Designing a nanobody against a bleomycin resistance protein

The target is a bleomycin resistance protein from Stappiaceae: MSDPNSSQLSLIAPVFPVSDVATAVAYYRDKLLFEVRFEWADNEAEPTRYAILGRDKIELHLTGGDTPHPRTAYCFVDGIDGYYELAKKAGANVTEDIGDQPWEMREFETKDPDGNALIFGEHLSRMTD

The starting binder is a nanobody (VHH): QVQLVESGGGLVQAGGSLRLSCAASGISISGSFMAWYRQDPGKQRALVARIDLFGITYYDDSVKGRFTISRDNAKNTVHLQMNSLKPEDTAVYYCNAASLELYKQYWGQGTQVTVSS

This is the structural model for those sequences.
Amino acid sequence: MSDPNSSQLSLIAPVFPVSDVATAVAYYRDKLLFEVRFEWADNEAEPTRYAILGRDKIELHLTGGDTPHPRTAYCFVDGIDGYYELAKKAGANVTEDIGDQPWEMREFETKDPDGNALIFGEHLSRMTD
Amino acid sequence: QVQLVESGGGLVQAGGSLRLSCAASGISISGSFMAWYRQDPGKQRALVARIDLFGITYYDDSVKGRFTISRDNAKNTVHLQMNSLKPEDTAVYYCNAASLELYKQYWGQGTQVTVSS
């Protein structure tokens, strides 16, 4: 008999709805430097219906749909200035420029072609000069 | 080792029903997109029905309203209920799993469905 208190949550990944999965994959791969870990379509001749992107320890899932509603997710970053410069140089759609916030986070925000937002943040207390 | 084993195929009269089952081992279907494909001689496999890990289903237009895909995560099994069968439904049916954990697709051996007039 399983002990009810032995349960463990092991993974949570945001699922972003997108109008065209292939286009969204290209954005995250090329502009935010995510790795494409999985792509799936009904048949080889059909458009991609689902994709998994990753970078370091995180995953982002993309699902195709007729009327997607944008989502937002927050991603903690170590070395946020370096990542920001890489993403900006690659052409990421930065919708909120990098800066320090009153809640003690250094943040920037991007949006993908369907308006889904990733907010990247690093706590100021973890940053060293 | 991942294995998908189909069962429930056979010969049936037009208008009849069959229930296909696909038992999975080596993966959890709860973390997978599950699907049934059909293959006609000399053609590529074509999607019949899909169910994602959130329970959202898709059906080819030719089977909408007649076929139902479902999953039983506790038994690690996916089903295709095939009602109002027609001779044109005759094909080999394959179970497919797209594992989000293993980043890979897997196929069963196929089961023959034959619908006679």
């Amino acid at each position: 008999m399983s002990d009810p208190n032995s349960s463990q949550l092991s993974l949570i990944a945001p699922v972003f709805p997108v109008s065209d999965v292939a286009t969204a994959v290209a954005y995250y791969r090329d502009k935010l430097l995510f790795e494409v870990r999985f792509e799936w379509a009904d048949n080889e001749a059909e458009p991609t219906r689902y994709a998994i992107l990753g970078r370091d320890k995180i995953e982002l899932h993309l699902t195709g749909g007729d009327t997607p509603h944008p989502r937002t997710a927050y991603c903690f970053v170590d070395g946020i200035d370096g990542y920001y410069e890489l993403a900006k140089k690659a052409g990421a759609n930065v919708t909120e420029d990098i800066g320090d916030q009153p809640w003690e986070m250094r943040e920037f925000e991007t949006k993908d072609p369907d308006g889904n937002a990733l907010i990247f943040g690093e706590h100021l207390s973890r940053m060293t000069d | 080792q991942v294995q998908l084993v189909e069962s429930g195929g056979g010969l049936v009269q037009a208008g009849g029903s069959l229930r296909l089952s696909c038992a999975a081992s080596g993966i959890s279907i709860s973390g997978s997109f599950m699907a049934w494909y059909r293959q006609d001689p000399g053609k590529q496999r074509a999607l019949v029905a899909r169910i994602d890990l959130f329970g959202i289903t898709y059906y080819d237009d030719s089977v909408k309203g007649r076929f139902t895909i479902s999953r039983d995560n506790a038994k690690n099994t996916v089903h295709l209920q095939m009602n109002s069968l027609k001779p044109e439904d005759t094909a080999v049916y394959y179970c497919n799993a797209a594992s989000l954990e293993l980043y890979k697709q897997y196929w069963g051996q196929g089961t023959q469905v034959t619908v006679s007039s």

The site spans the target's strand residues Val15, Arg37, Phe38, Trp40, Arg49, Tyr50, Ile52, Glu59 and His61, and a loop from Ala41 to Glu44. At the outset, the binder's Phe33, Arg50, Ala98 and Gln105 gather around target Trp40, while its Tyr103 hydrogen-bonds to target Glu59. Residues are numbered sequentially along each chain, not by an antibody scheme.

Every structure and binding effect here is computed, and none is measured. Each variant is made from, and compared with, the best design so far, called the template.

1. What is the expected outcome of isoleucine in place of Phe33, together with proline in place of Leu53? Result: Probably improved binding. In CDR1, Ile33 rests against target Trp40 and Tyr50, as phenylalanine did, while position 53 in CDR2 has no lasting contact before or after. Elsewhere, binder Gln44 gains a hydrogen bond to target Glu44, binder Leu47 a backbone hydrogen bond to target Asn43, and binder Leu100 a contact with target His61. The binder may be seated better, though neither mutation can be credited alone. Both enter the template.

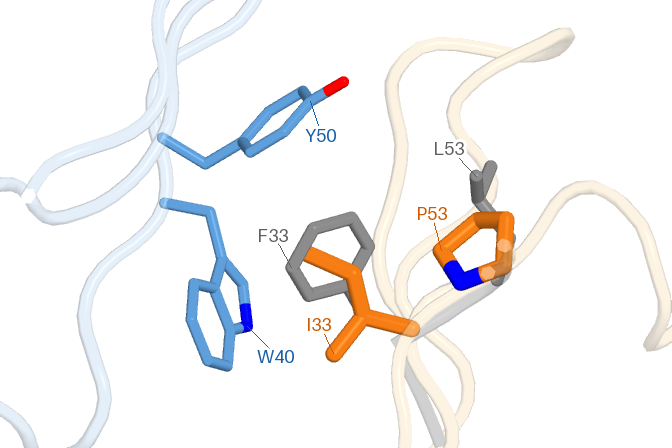
Isoleucine in place of Phe33 and proline in place of Leu53, with target Trp40 and Tyr50; old side chains are gray, new ones orange and target residues blue. In every panel, a dashed line is a polar contact in that particular model; the text counts only contacts that most of the models share.

2. Is there any binding benefit from asparagine in place of Arg50? Result: None; it is a large predicted liability. The template's CDR2 arginine lies against target Trp40 and forms a salt bridge with target Asp42, despite the like charge of target Arg49 nearby. With asparagine, no reliable binding arrangement emerges. A short, neutral amide presumably cannot replace arginine's reach and charge, and Arg50 stays.

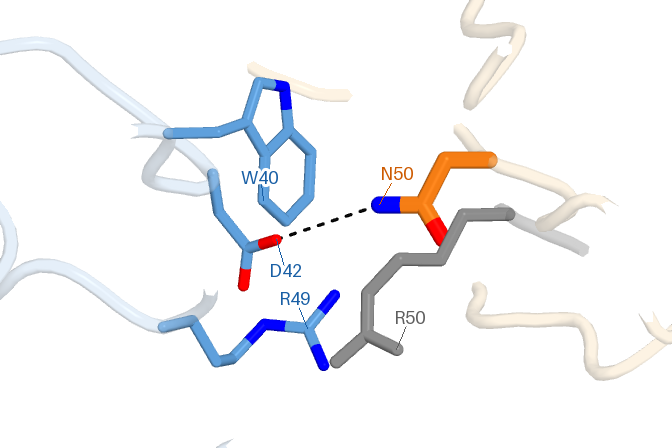
Asparagine in place of Arg50, with target Trp40, Asp42 and Arg49.

3. Is serine in place of Arg50 affinity-enhancing, affinity-reducing or affinity-neutral? Result: Affinity-reducing, by prediction. Serine still touches target Trp40, and the binder's Ala35, Tyr37 and Leu47 now meet that ring too. But the salt bridge is gone, as are the hydrogen bonds to target Asn43 and Glu44. Extra packing and relief from target Arg49 apparently do not repay a weaker hold on the loop, so the template stands.

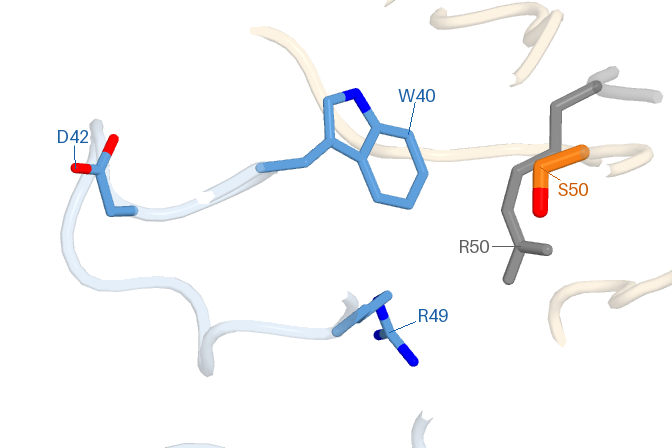
Serine in place of Arg50, with target Trp40, Asp42 and Arg49.

4. Is complex formation favoured or disfavoured by isoleucine in place of Phe54, together with alanine in place of Ser99? Result: Strongly disfavoured in the model. In the template, CDR2's Phe54 leans on target Val15, and CDR3's Ser99 only grazes target Phe38. The variant cannot be placed on the target with confidence, so there are no new contacts to read. Either mutation, or the pair, could be responsible, and neither is kept.

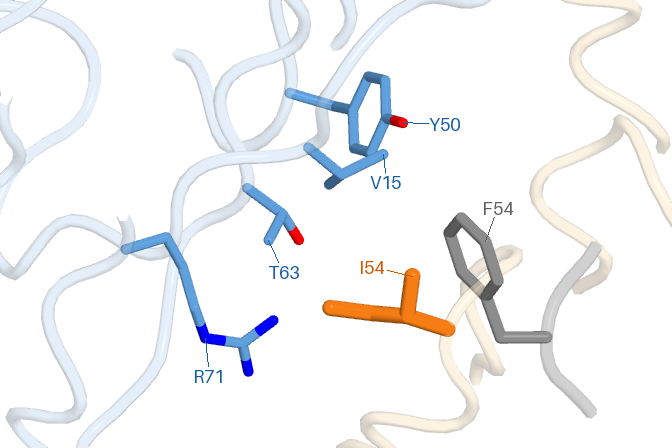
Isoleucine in place of Phe54, with target Val15, Tyr50, Thr63 and Arg71.

5. What does arginine in place of Phe54 do to affinity for the target? Result: It leaves predicted affinity about where it was. Arginine gives up the contact with target Val15 and finds no stable partner, and binder Leu100 loses target His61. These losses cost surprisingly little, suggesting that the Val15 contact is dispensable. With nothing gained, the template retains Phe54.

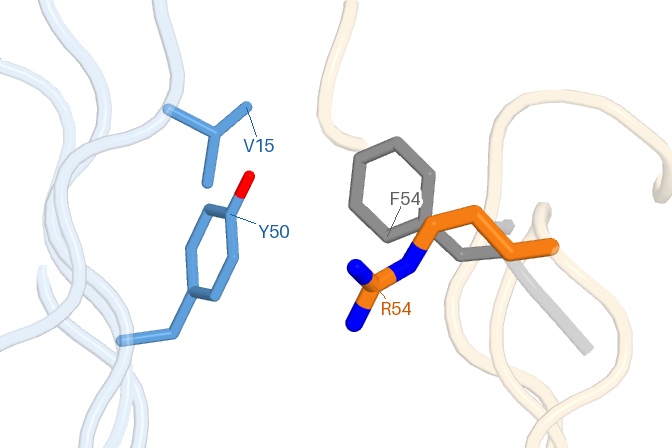
Arginine in place of Phe54, with target Val15 and Tyr50.

6. What outcome should we expect from glycine in place of Phe54? Result: Probably diminished binding. Glycine also loses target Val15, but so did arginine, so the contacts alone do not explain the difference. Glycine may make CDR2 too flexible, or the position may need a long or bulky side chain. The mutation is dropped.

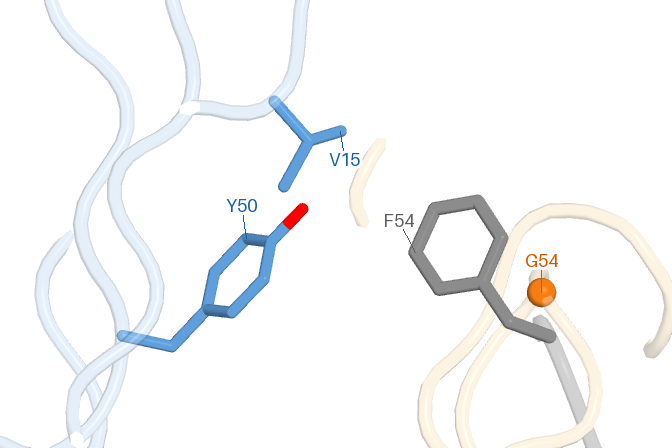
Glycine in place of Phe54, with target Val15 and Tyr50.

7. Does binding gain anything from tyrosine in place of Leu100? Result: No, it is a predicted liability. This CDR3 leucine nestles among target Phe38, Tyr50, Ile52 and His61, whereas tyrosine keeps only Tyr50 and Ile52. Binder Ile33 also loses target Tyr50, and the hydrogen bond to target Glu44 disappears. Tyrosine may fit this largely nonpolar patch poorly enough to shift the binder. The template is unchanged.

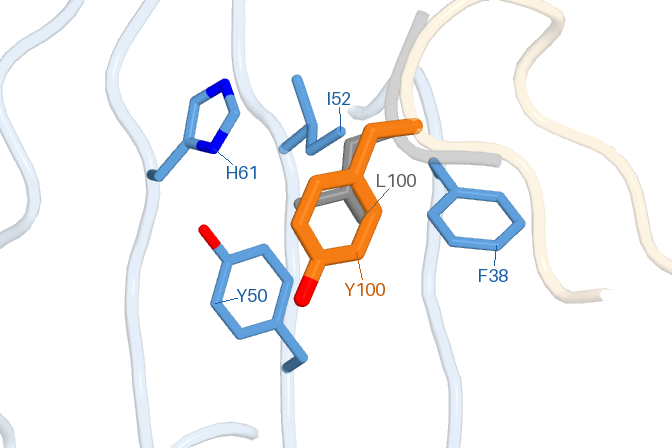
Tyrosine in place of Leu100, with target Phe38, Tyr50, Ile52 and His61.

8. How should we categorise the effect on affinity of phenylalanine in place of Leu100? Result: Affinity-enhancing, as modelled. Phenylalanine meets target Tyr50, Ile52 and His61, giving up leucine's contact with Phe38 but disturbing nothing elsewhere. Its broad, flat ring plausibly covers the patch better. Tyrosine differs only by a hydroxyl, which points to that group's polarity or added length as the earlier problem. Phe100 joins the template.

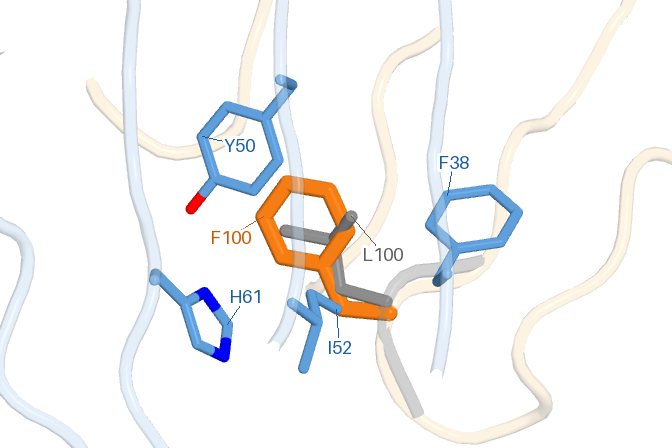
Phenylalanine in place of Leu100, with target Phe38, Tyr50, Ile52 and His61.

9. Does arginine in place of Gln105 favour or disfavour complex formation? Result: Neither; predicted formation is essentially unaffected. At the end of CDR3, arginine keeps glutamine's contact with target Trp40 and adds a hydrogen bond to the backbone of target Ala41. Meanwhile, binder Leu47 loses its backbone hydrogen bond to target Asn43. The gain and loss may simply cancel, and the template keeps Gln105.

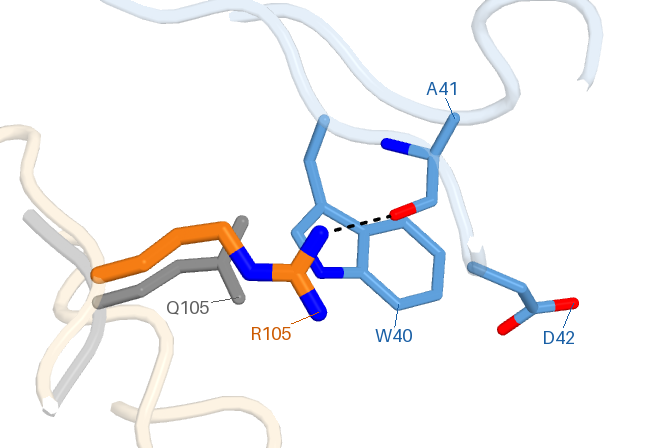
Arginine in place of Gln105, with target Trp40, Ala41 and Asp42.

10. What happens to affinity with threonine in place of Ser28? Result: Predicted affinity hardly moves. Neither residue at this CDR1 position makes a lasting contact with the target, so the extra methyl group probably has nothing to press against. Ser28 remains.

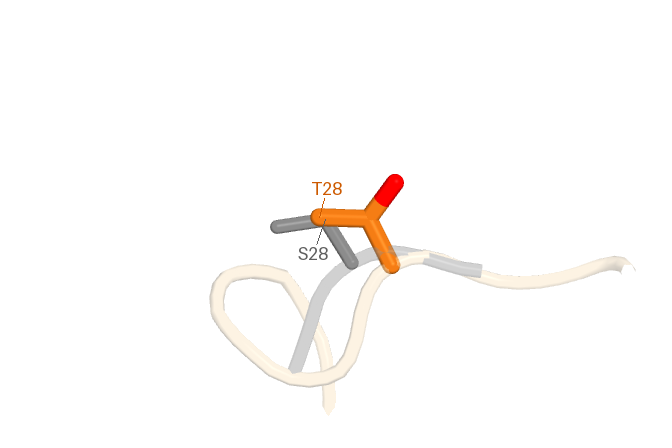
Threonine in place of Ser28, with no target residue near enough to draw.

11. What is the expected binding outcome of methionine in place of Arg50? Result: Probably greatly diminished binding. No dependable bound structure is obtained. Methionine is long and could in principle lie along target Trp40, but it has no charge to offer target Asp42. All three neutral replacements fall short, suggesting that the salt bridge matters, although why serine suffers least is unclear. Arg50 is retained.

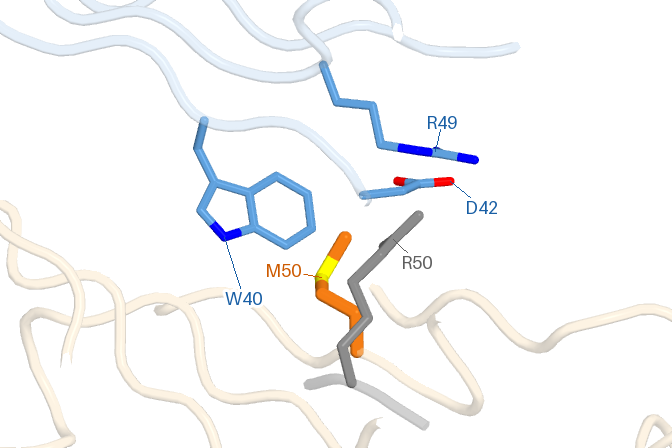
Methionine in place of Arg50, with target Trp40, Asp42 and Arg49.

12. Is there any benefit from leucine in place of Ile33? Result: None; binding is predicted to suffer. Isoleucine touches both target Trp40 and Tyr50, but leucine touches only Trp40, and binder Ala98 loses its own contact with that tryptophan. The two isomers are similarly hydrophobic, so shape is the likely cause: leucine branches one carbon farther from the backbone. The template keeps Ile33.

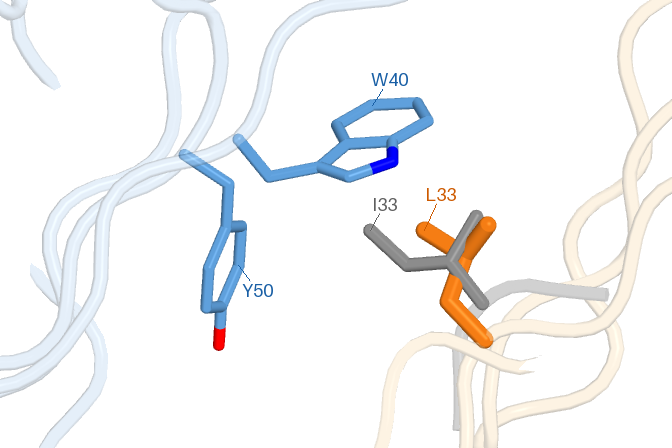
Leucine in place of Ile33, with target Trp40 and Tyr50.

13. Does glycine in place of Ala98 enhance affinity, reduce it or leave it alone? Result: It enhances computed affinity. The CDR3 alanine sits against target Phe38 and Trp40, which glycine only brushes. The binder's Ala35 and Asn96 now reach target Trp40, while its Arg50 loses that contact. Removing the methyl group may let the tryptophan settle closer to the body of the nanobody. Gly98 is carried forward.

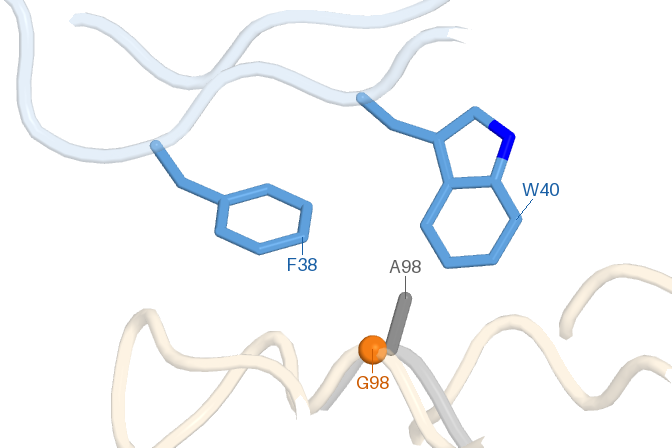
Glycine in place of Ala98, with target Phe38 and Trp40.

14. With Gly98 in the template, is complex formation favoured or disfavoured by arginine in place of Gln105? Result: Favoured, according to the prediction. Glutamine touches only target Trp40, whereas arginine lies against both Phe38 and Trp40 and hydrogen-bonds to the Ala41 backbone. Binder Arg50 regains target Trp40, binder Asn96 loses it, and this time the bond to target Asn43 survives. This template differs from that of variant 9 only at position 98, so glycine may leave room for the long side chain. Arg105 is adopted.

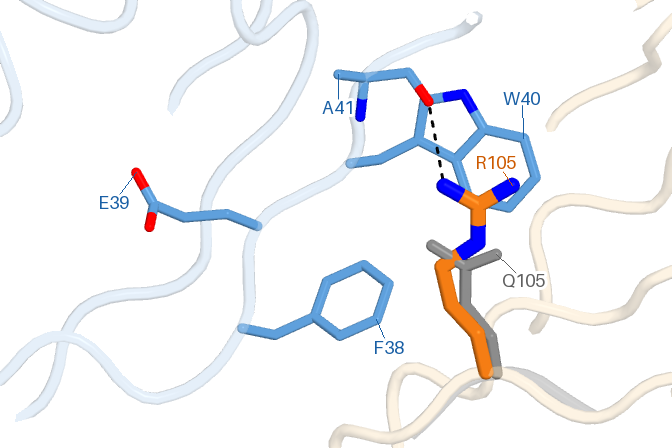
Arginine in place of Gln105, with target Phe38, Glu39, Trp40 and Ala41.

15. What does alanine in place of Tyr58 do to affinity? Result: It leaves predicted affinity roughly unchanged. This CDR2 tyrosine only skims target Asp42, and alanine makes no persistent contact. The ring seems to contribute little to the interface, and the template stays as it is.

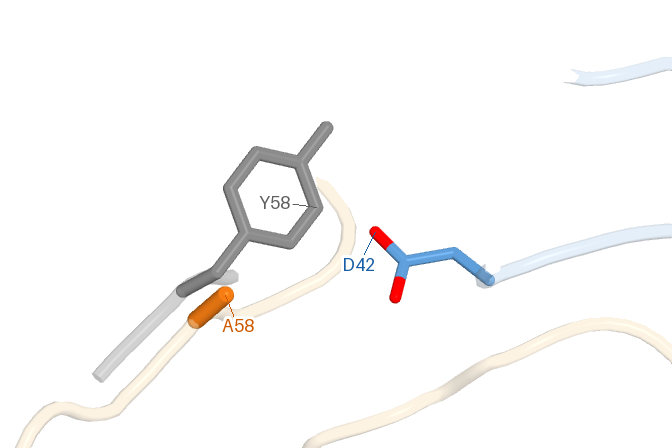
Alanine in place of Tyr58, with target Asp42.

The best design is variant 14, which carries Ile33, Pro53, Gly98, Phe100 and Arg105. It has a confidently modelled interface and is predicted to bind far better than the starting nanobody.

Its sequence is: QVQLVESGGGLVQAGGSLRLSCAASGISISGSIMAWYRQDPGKQRALVARIDPFGITYYDDSVKGRFTISRDNAKNTVHLQMNSLKPEDTAVYYCNAGSFELYKRYWGQGTQVTVSS

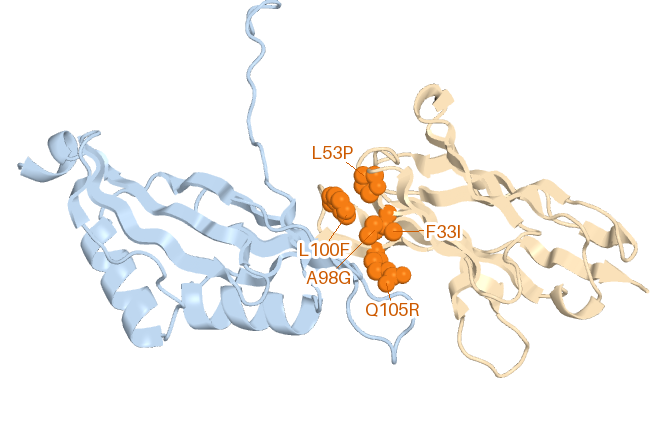
The whole final complex, with the target pale blue, the binder pale orange and side chains that differ from the start as orange spheres.

What, then, does this target want from a binder? The predictions favour enclosing its Trp40 with the binder's Ile33, Ala35, Arg50 and Arg105, with glycine at 98 apparently making room. At its Phe38, Tyr50, Ile52 and His61 patch, they favour a nonpolar aromatic ring, the binder's Phe100. The binder's Tyr103, never varied, packs alongside and hydrogen-bonds to target Glu59.

The target's loop calls for polar partners. The predictions favour the binder's Arg50 for the salt bridge to Asp42 and, when Gly98 is present, its Arg105 for the hydrogen bond to the Ala41 backbone. The framework residues Tyr37, Leu47 and Gln44 add hydrogen bonds to target Asp42, Asn43 and Glu44, respectively.

On the binder, the predictions argue against neutral replacements at 50, leucine at 33, tyrosine at 100, glycine at 54, and the pairing of Ile54 with Ala99. Threonine at 28, arginine at 54 and alanine at 58 appear tolerated but offer no expected gain.